# Nanobody substitutions at the surface of UPF0122 protein KQ78_00740

The target was UPF0122 protein KQ78_00740 from Candidatus Izimaplasma, possibly just one domain of it. The site combined a mostly hydrophobic helical face near the N-terminus with a helical stretch of acidic and aromatic residues and the loop after it.

Target sequence: MDILEKALGIIELYDLYQALLTDKQKEYFESYYFDNFSITEISENMNVSRNAIHDQLKKTVNKLNDFEEKLNLKRLGKERKNIINKLIDVSKDEEVIGLLTELKKVE

The starting binder, a 114-residue nanobody: QVQLQESGGGLVQAGGSLRLSCAASGSSGFRYVPGWYRQAPGKQREFVAISIAGTQYYAGSVKGRFTISRDNAKNTVYLQMNSLEPEDTAVYYCNVRHDGRHYWGQGTQVTVSA

Folding the sequences together gives this model.
């Protein structure tokens, strides 16, 4: 479970910050996390050493964590969504609920 | 656009097995994180299985009995369910996370009789 939460957290950071990564960083990341290729399979497919792929994945995750440490898009986004959901739960005004639902789509 | 269609549900006796399939349509070769969730009547939807970075994760209640897998050539995700128990009775939903979005199928009913 701890390992799953860590993996999900990394993917969440990727979704927030992937535009700040190089194309090569994204390709290695997506091959590993989204395509379910092992480091060995990526090594064979791209003709790159296993150590180089491992190091690049580690550097990419470190960069994603650094972006979040400085920008907090994940933390603040969760806080904002929680407040919006609480407002929807207590509101009886359909127009207000509609606006809050639309605000929740803005990211 | 990603569309998901689950199949393979049905009625089975306790101790039996079923294999659920989730066919993704819209484009071939798209990248995604596949998962399975389930919802029993009157209960919240709960996590069953997910595959991330070549590793499969399971809810404690199904670990050792269920196996998630995928066939990228067919754009299909599977859930092999063994040693089924009546408590596994639920509508099972395929989920894929693609490009920051979650896509859901319509669900397939699994009923496990005592």

Numbering runs sequentially along each chain, not by an antibody scheme. All structures and effects here are computational: a prediction, not an assay, decided each outcome. Each round applied one or more substitutions to the current lead, the best binder up to that point.

## The N-terminal helix and the acidic cluster

Round 1 combined I52S and Y57R in CDR2, and predicted affinity decreased. The binder's Ile52 had rested against target Ala7, Leu8 and Ile11, and its Tyr57 against target Ile3 and Leu4. The variant could not be placed reliably on the target. A small polar residue and a charged one plausibly made poor partners for this greasy surface, but their effects could not be separated.

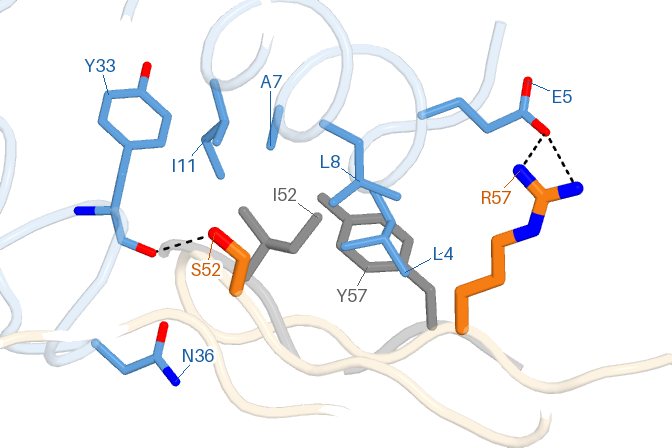
I52S and Y57R near target Leu4, Ala7, Leu8 and Ile11, with old side chains gray, new ones orange and target residues blue. Throughout, dashed lines are the polar contacts of just the one model drawn; only those that persist from model to model count as bonds in the text.

Round 2, with R31K in CDR1 and G100N in CDR3, gave a poorer predicted binder. The nanobody's Arg31 had formed salt bridges with target Glu27, Glu30 and Asp35 while lying against Phe34; its Gly100 only grazed target Asp15. No dependable complex emerged. Lysine keeps the charge but lacks arginine's broad guanidinium group, which may have mattered, although Asn100 could also have been responsible.

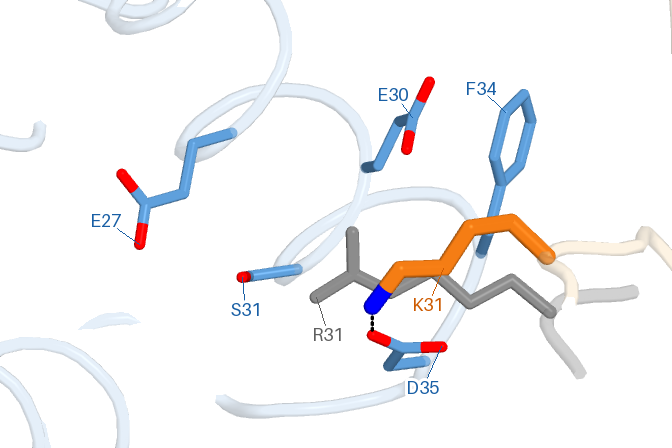
R31K beside target Glu27, Glu30, Phe34 and Asp35.

In round 3, the CDR1 pair Y32F and V33I left predicted affinity about the same. Binder residue 32 only brushed target Phe34, with or without its hydroxyl. The longer Ile33 kept valine's contact with target Phe34 and also reached Ile11, but this brought no evident benefit, and the starting design remained the current lead.

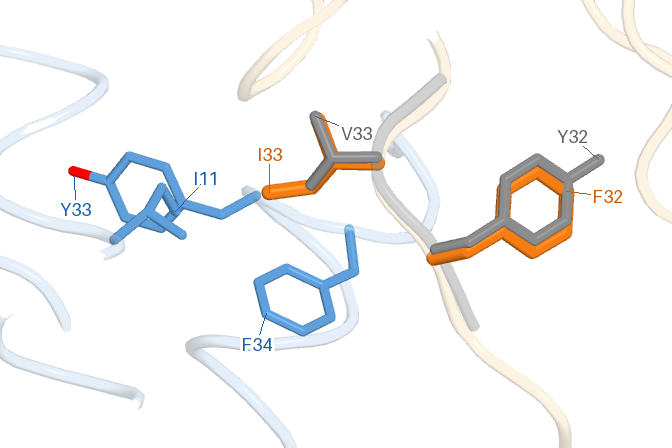
V33I and Y32F with target Ile11, Tyr33 and Phe34.

Round 4 tested Y57K alone, which was computed to be unfavorable. With the ring that had covered target Ile3 and Leu4 replaced by a flexible, charged chain, the binding mode became uncertain. This suggested that the position needed something tyrosine supplied, probably its broad packing surface, and that Y57R might have been enough to explain round 1.

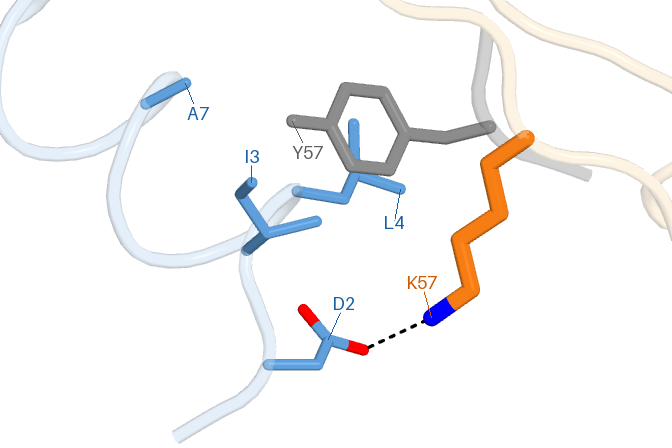
Y57K near target Asp2, Ile3, Leu4 and Ala7.

I52L, in round 5, was computed to be neutral and was not kept. The binder's Leu52 covered target Ala7, Leu8 and Ile11 as isoleucine had, and touched Tyr33 too. Elsewhere, binder Gly100 gained a backbone hydrogen bond to target Asp15. The patch apparently accepted either branching pattern.

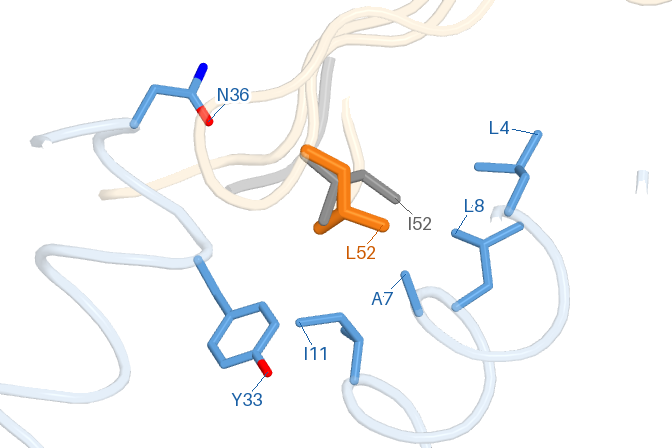
I52L among target Ala7, Leu8, Ile11 and Tyr33.

Round 6 paired V33G with Y57F and came out behind in the prediction. Binder Val33 had packed against target Phe34, and Tyr57 against target Ile3 and Leu4; the variant had no trustworthy placement. Glycine removed a hydrophobic side chain and may have loosened CDR1, while phenylalanine removed only a hydroxyl. V33G seemed the likelier cause, but neither was tested alone.

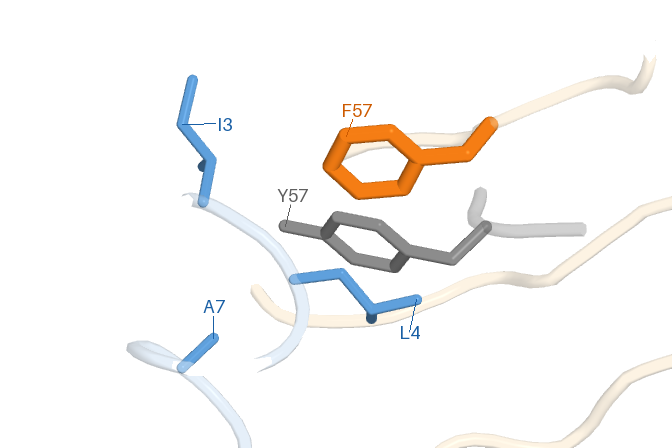
Y57F next to target Ile3, Leu4 and Ala7.

Round 7 isolated Y32F, and predicted affinity held steady. Like the tyrosine before it, the binder's Phe32 made only glancing contact with target Phe34, so the hydroxyl seemed to contribute little in this design.

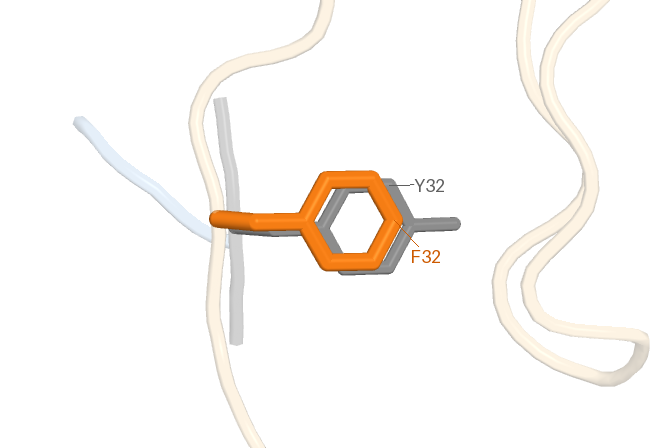
Y32F, with no target residue close enough to be drawn.

With I52V, round 8 came out level in the prediction. The shorter Val52 still touched target Ala7 but no longer Leu8 or Ile11, and binder Phe47 lost its packing on target Leu4. Binder Gly100 again gained a backbone hydrogen bond to target Asp15. Full coverage of the patch from position 52 was apparently dispensable.

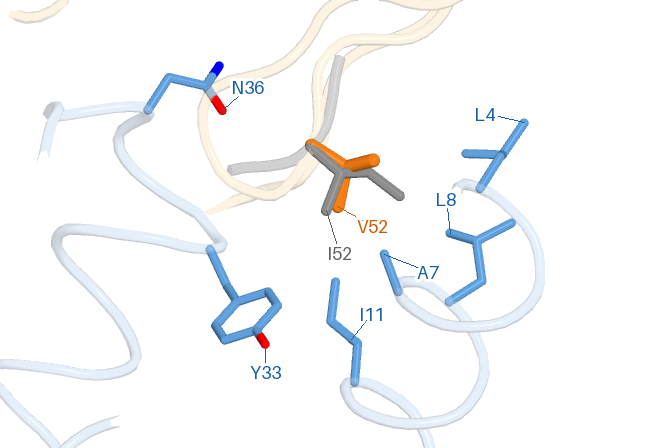
I52V facing target Ala7, Leu8 and Ile11.

Round 9 combined I52L with D99S in CDR3, giving neither a better nor a poorer predicted binder. The binder's Leu52 preserved the packing on target Ala7, Leu8 and Ile11. Its Asp99 had skimmed target Gln18, and Ser99 skimmed Asp15 instead, so one marginal contact replaced another. The starting design was still the current lead.

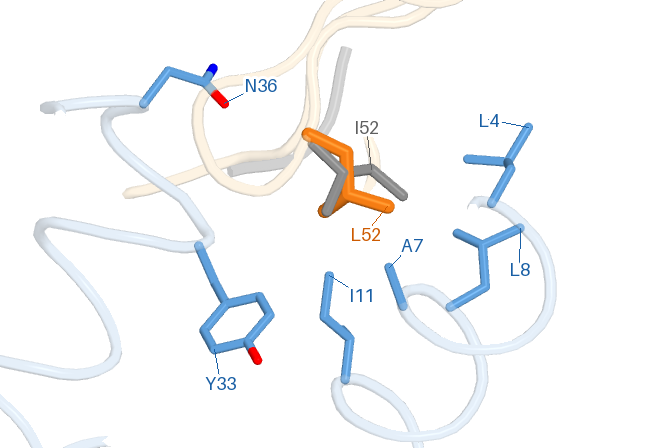
I52L with target Leu4, Ala7, Leu8 and Ile11.

## The target's loop and the neighboring hydrophobic surface

Round 10 introduced A53G in CDR2, and predicted affinity increased. The binder's Ala53 had packed against target Tyr32 and Tyr33. Glycine gave up that packing but kept the main-chain hydrogen bond with the backbone of target Tyr33 and another to Asn36. The contacts alone did not explain the gain; perhaps losing the methyl group relieved crowding or allowed a more comfortable backbone conformation. This variant became the current lead.

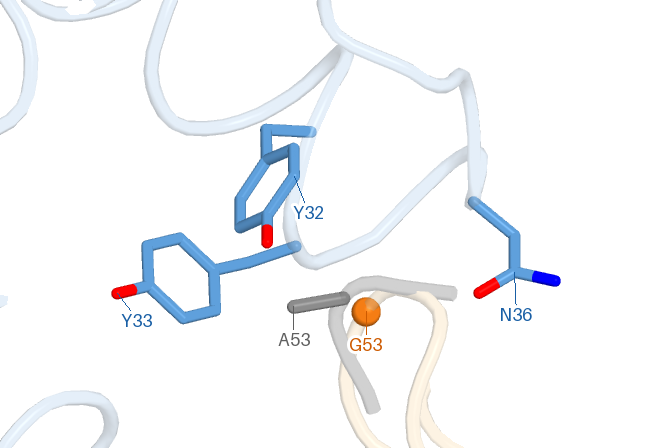
A53G beside target Tyr32, Tyr33 and Asn36.

In round 11, G54Q in CDR2 together with R97Y in CDR3 made a better predicted binder. Gly54 had offered only a backbone hydrogen bond to target Asn36. Gln54 lay against target Tyr32 and Ser38 and hydrogen bonded to both the backbone and side chain of Asn36. Arg97 had touched target Ile11 and formed a salt bridge with Asp15; Tyr97 gave up the bridge but covered Leu8 as well as Ile11.

The surroundings shifted too. Binder Tyr37 and Ile50 picked up target Leu4 and Leu8, respectively, while binder Tyr57 left Leu4 and Arg31 lost its bridge to target Glu27. The binder's Asp99 came near the like-charged target Asp15. An amide against the polar loop and a ring against the hydrophobic helix both made chemical sense, but neither could take sole credit. Both were carried forward.

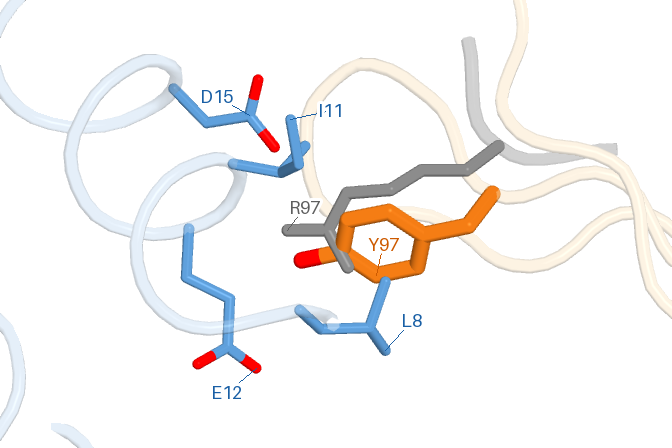
R97Y with target Leu8, Ile11, Glu12 and Asp15.

Round 12 applied Y32F and V33I to this new lead, and the pair was computed to be unfavorable. Binder residue 32 still only brushed target Phe34. Val33 already reached target Ile11 and Phe34 here, so isoleucine added no partner. Binder Tyr97 lost target Leu8 while gaining a hydrogen bond to Asp15, amid other small rearrangements. Extra bulk may have nudged that ring aside, which would explain why a previously neutral pair now carried a cost.

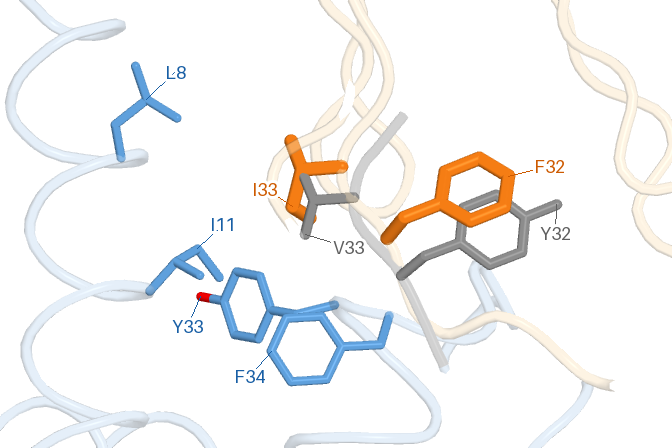
V33I and Y32F near target Leu8, Ile11, Tyr33 and Phe34.

## The acidic cluster around target Phe34

H98R in CDR3 came out ahead in the prediction in round 13. The binder's His98 had made no consistent contact, whereas Arg98 formed a salt bridge with target Glu30 and packed on Phe34. Binder Arg31 also regained target Glu27 and hydrogen bonded to Ser31, while the hydrogen bond to the side chain of target Asn36 from binder Gln54 gave way to one from the Gly53 backbone. A long cationic side chain seemed well suited to an aromatic ring bordered by acids. The variant became the current lead.

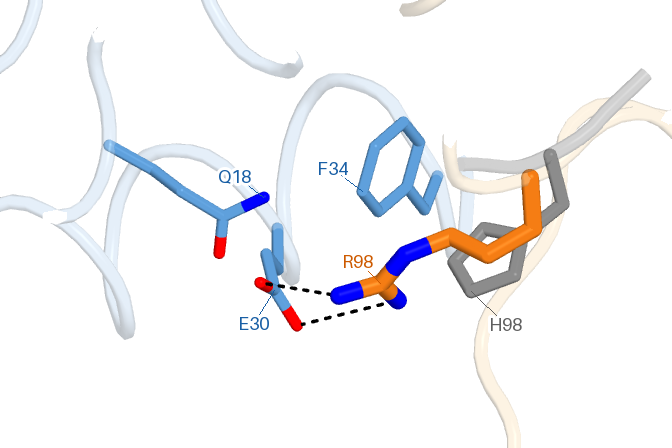
H98R with target Gln18, Glu30 and Phe34.

Predicted affinity decreased in round 14 with R31N. The binder's Asn31 retained only the packing on target Phe34, losing the salt bridges to Glu27, Glu30 and Asp35 and the hydrogen bond to Ser31. Contacts along the target's loop also shifted. As a lone substitution, this was the clearest evidence that the position called for arginine's reach and charge.

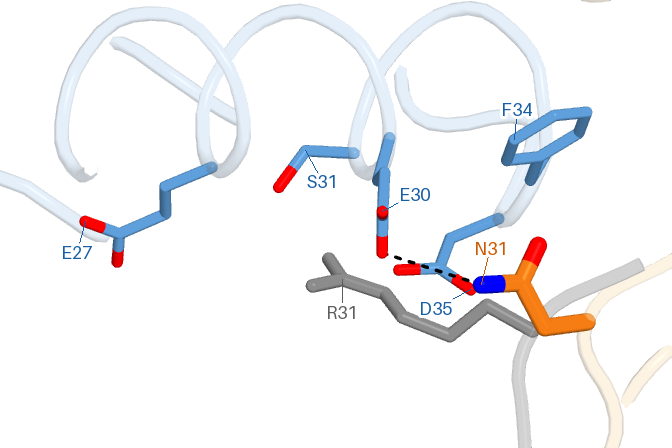
R31N facing target Glu27, Glu30, Ser31, Phe34 and Asp35.

## The polar contacts of the CDRs

Round 15 combined G53F and D99E and produced a far poorer predicted binder. Binder Gly53 had hydrogen bonded through its backbone to target Tyr33 and Asn36, and Asp99 had hydrogen bonded to target Gln18 while sitting near Asp15. No credible arrangement of the complex was obtained. A phenyl ring probably could not fit where even alanine fared worse than glycine, though the longer acid might have contributed as well.

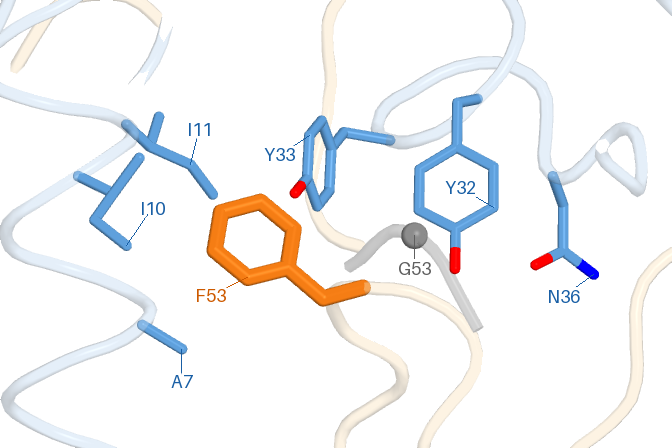
G53F among target Ile11, Tyr32, Tyr33 and Asn36.

D99T, tried alone in round 16, was computed to be unfavorable. It removed the like-charge pairing with target Asp15, and Thr99 made a backbone hydrogen bond to that residue. However, the bond to target Gln18 disappeared, and binder Arg31 lost target Glu27 and Ser31. Those losses may have outweighed any electrostatic relief. Serine had been tolerated in round 9, but Asp99 had not yet formed its Gln18 bond then.

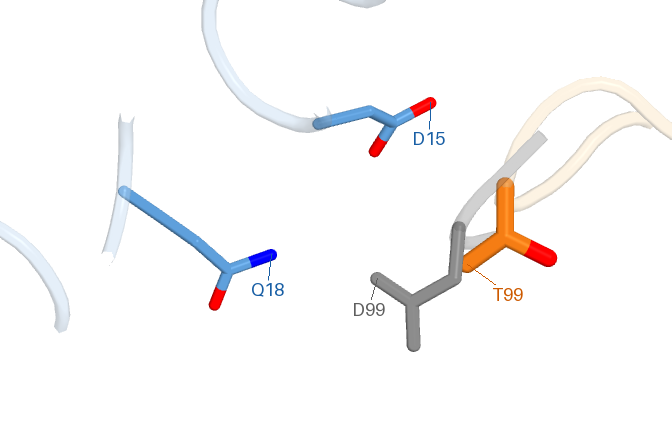
D99T beside target Asp15 and Gln18.

Round 17, with R31Y and the CDR2 substitution Y58F, came out behind in the prediction. The binder's Tyr31 merely packed against target Asp35, with none of arginine's salt bridges, and a new backbone hydrogen bond between binder Tyr32 and target Phe34 did not compensate. Binder residue 58 stayed at the fringe of target Ile3. Given round 14, losing Arg31 was the likelier cause, although Y58F was never isolated.

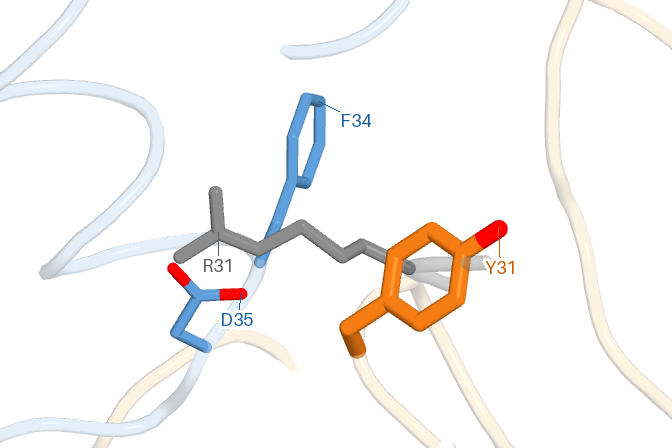
R31Y near target Phe34 and Asp35, with the old binder laid onto the new pose.

In round 18, Q54Y lowered predicted affinity. The binder's Tyr54 still packed on target Tyr32 and Ser38, but glutamine's hydrogen bonds to the backbone of target Asn36 and Phe37 were gone. The loop therefore appeared to reward a well-placed amide more than aromatic bulk.

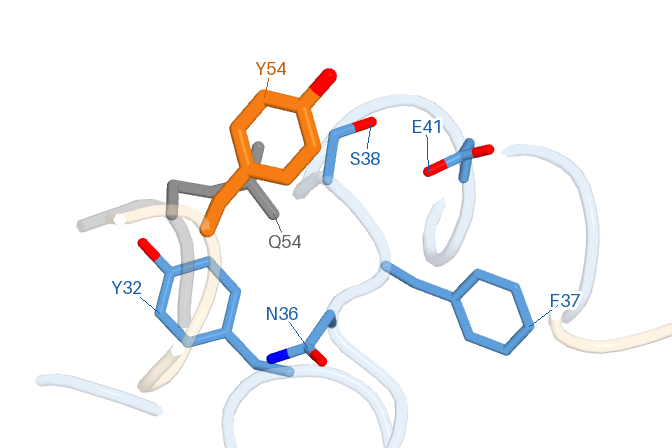
Q54Y with target Tyr32, Asn36, Phe37 and Ser38.

## The interface as a whole

The best design was the round 13 lead, carrying A53G, G54Q, R97Y and H98R. It was a far better predicted binder than the starting nanobody, although its modelled interface was only moderately confident.

Its sequence: QVQLQESGGGLVQAGGSLRLSCAASGSSGFRYVPGWYRQAPGKQREFVAISIGQTQYYAGSVKGRFTISRDNAKNTVYLQMNSLEPEDTAVYYCNVYRDGRHYWGQGTQVTVSA

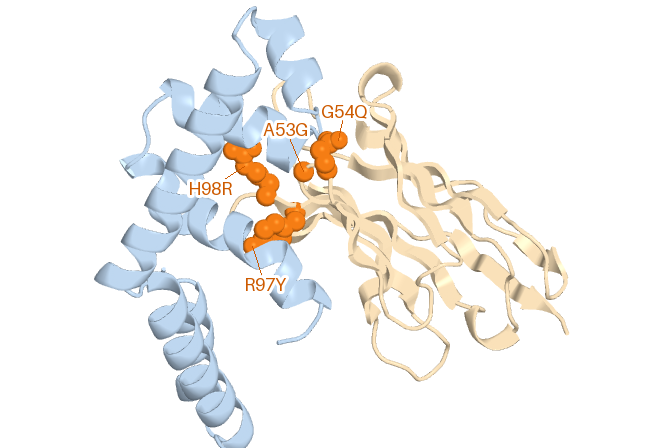
The whole final complex, with the target pale blue, the binder pale orange and side chains that differ from the start as orange spheres.

At the target's Glu27, Glu30, Asp35 and Phe34, the predictions favored arginine at binder positions 31 and 98, offering both positive charge and a long surface for packing. Every variant that replaced Arg31 fell behind.

Along target Ile3, Leu4, Ala7, Leu8 and Ile11, they favored hydrophobic cover from binder Val33, Ile52, Tyr57 and Tyr97, backed by Tyr37, Phe47 and Ile50. Position 52 tolerated leucine or valine in the starting design, and Tyr97 was supported only jointly with Gln54.

From target Tyr33 into the loop, they favored close hydrogen bonding to the main chain, with glycine at binder position 53 and glutamine at 54, alongside the framework's Arg70 and Asn72. Binder Asp99, once bonded to target Gln18, was preferred to threonine despite the nearby target Asp15.

The changes to avoid, according to these predictions, were a neutral residue at binder position 31, a positive charge at 57, tyrosine in place of Gln54 and, probably, a bulky side chain at 53.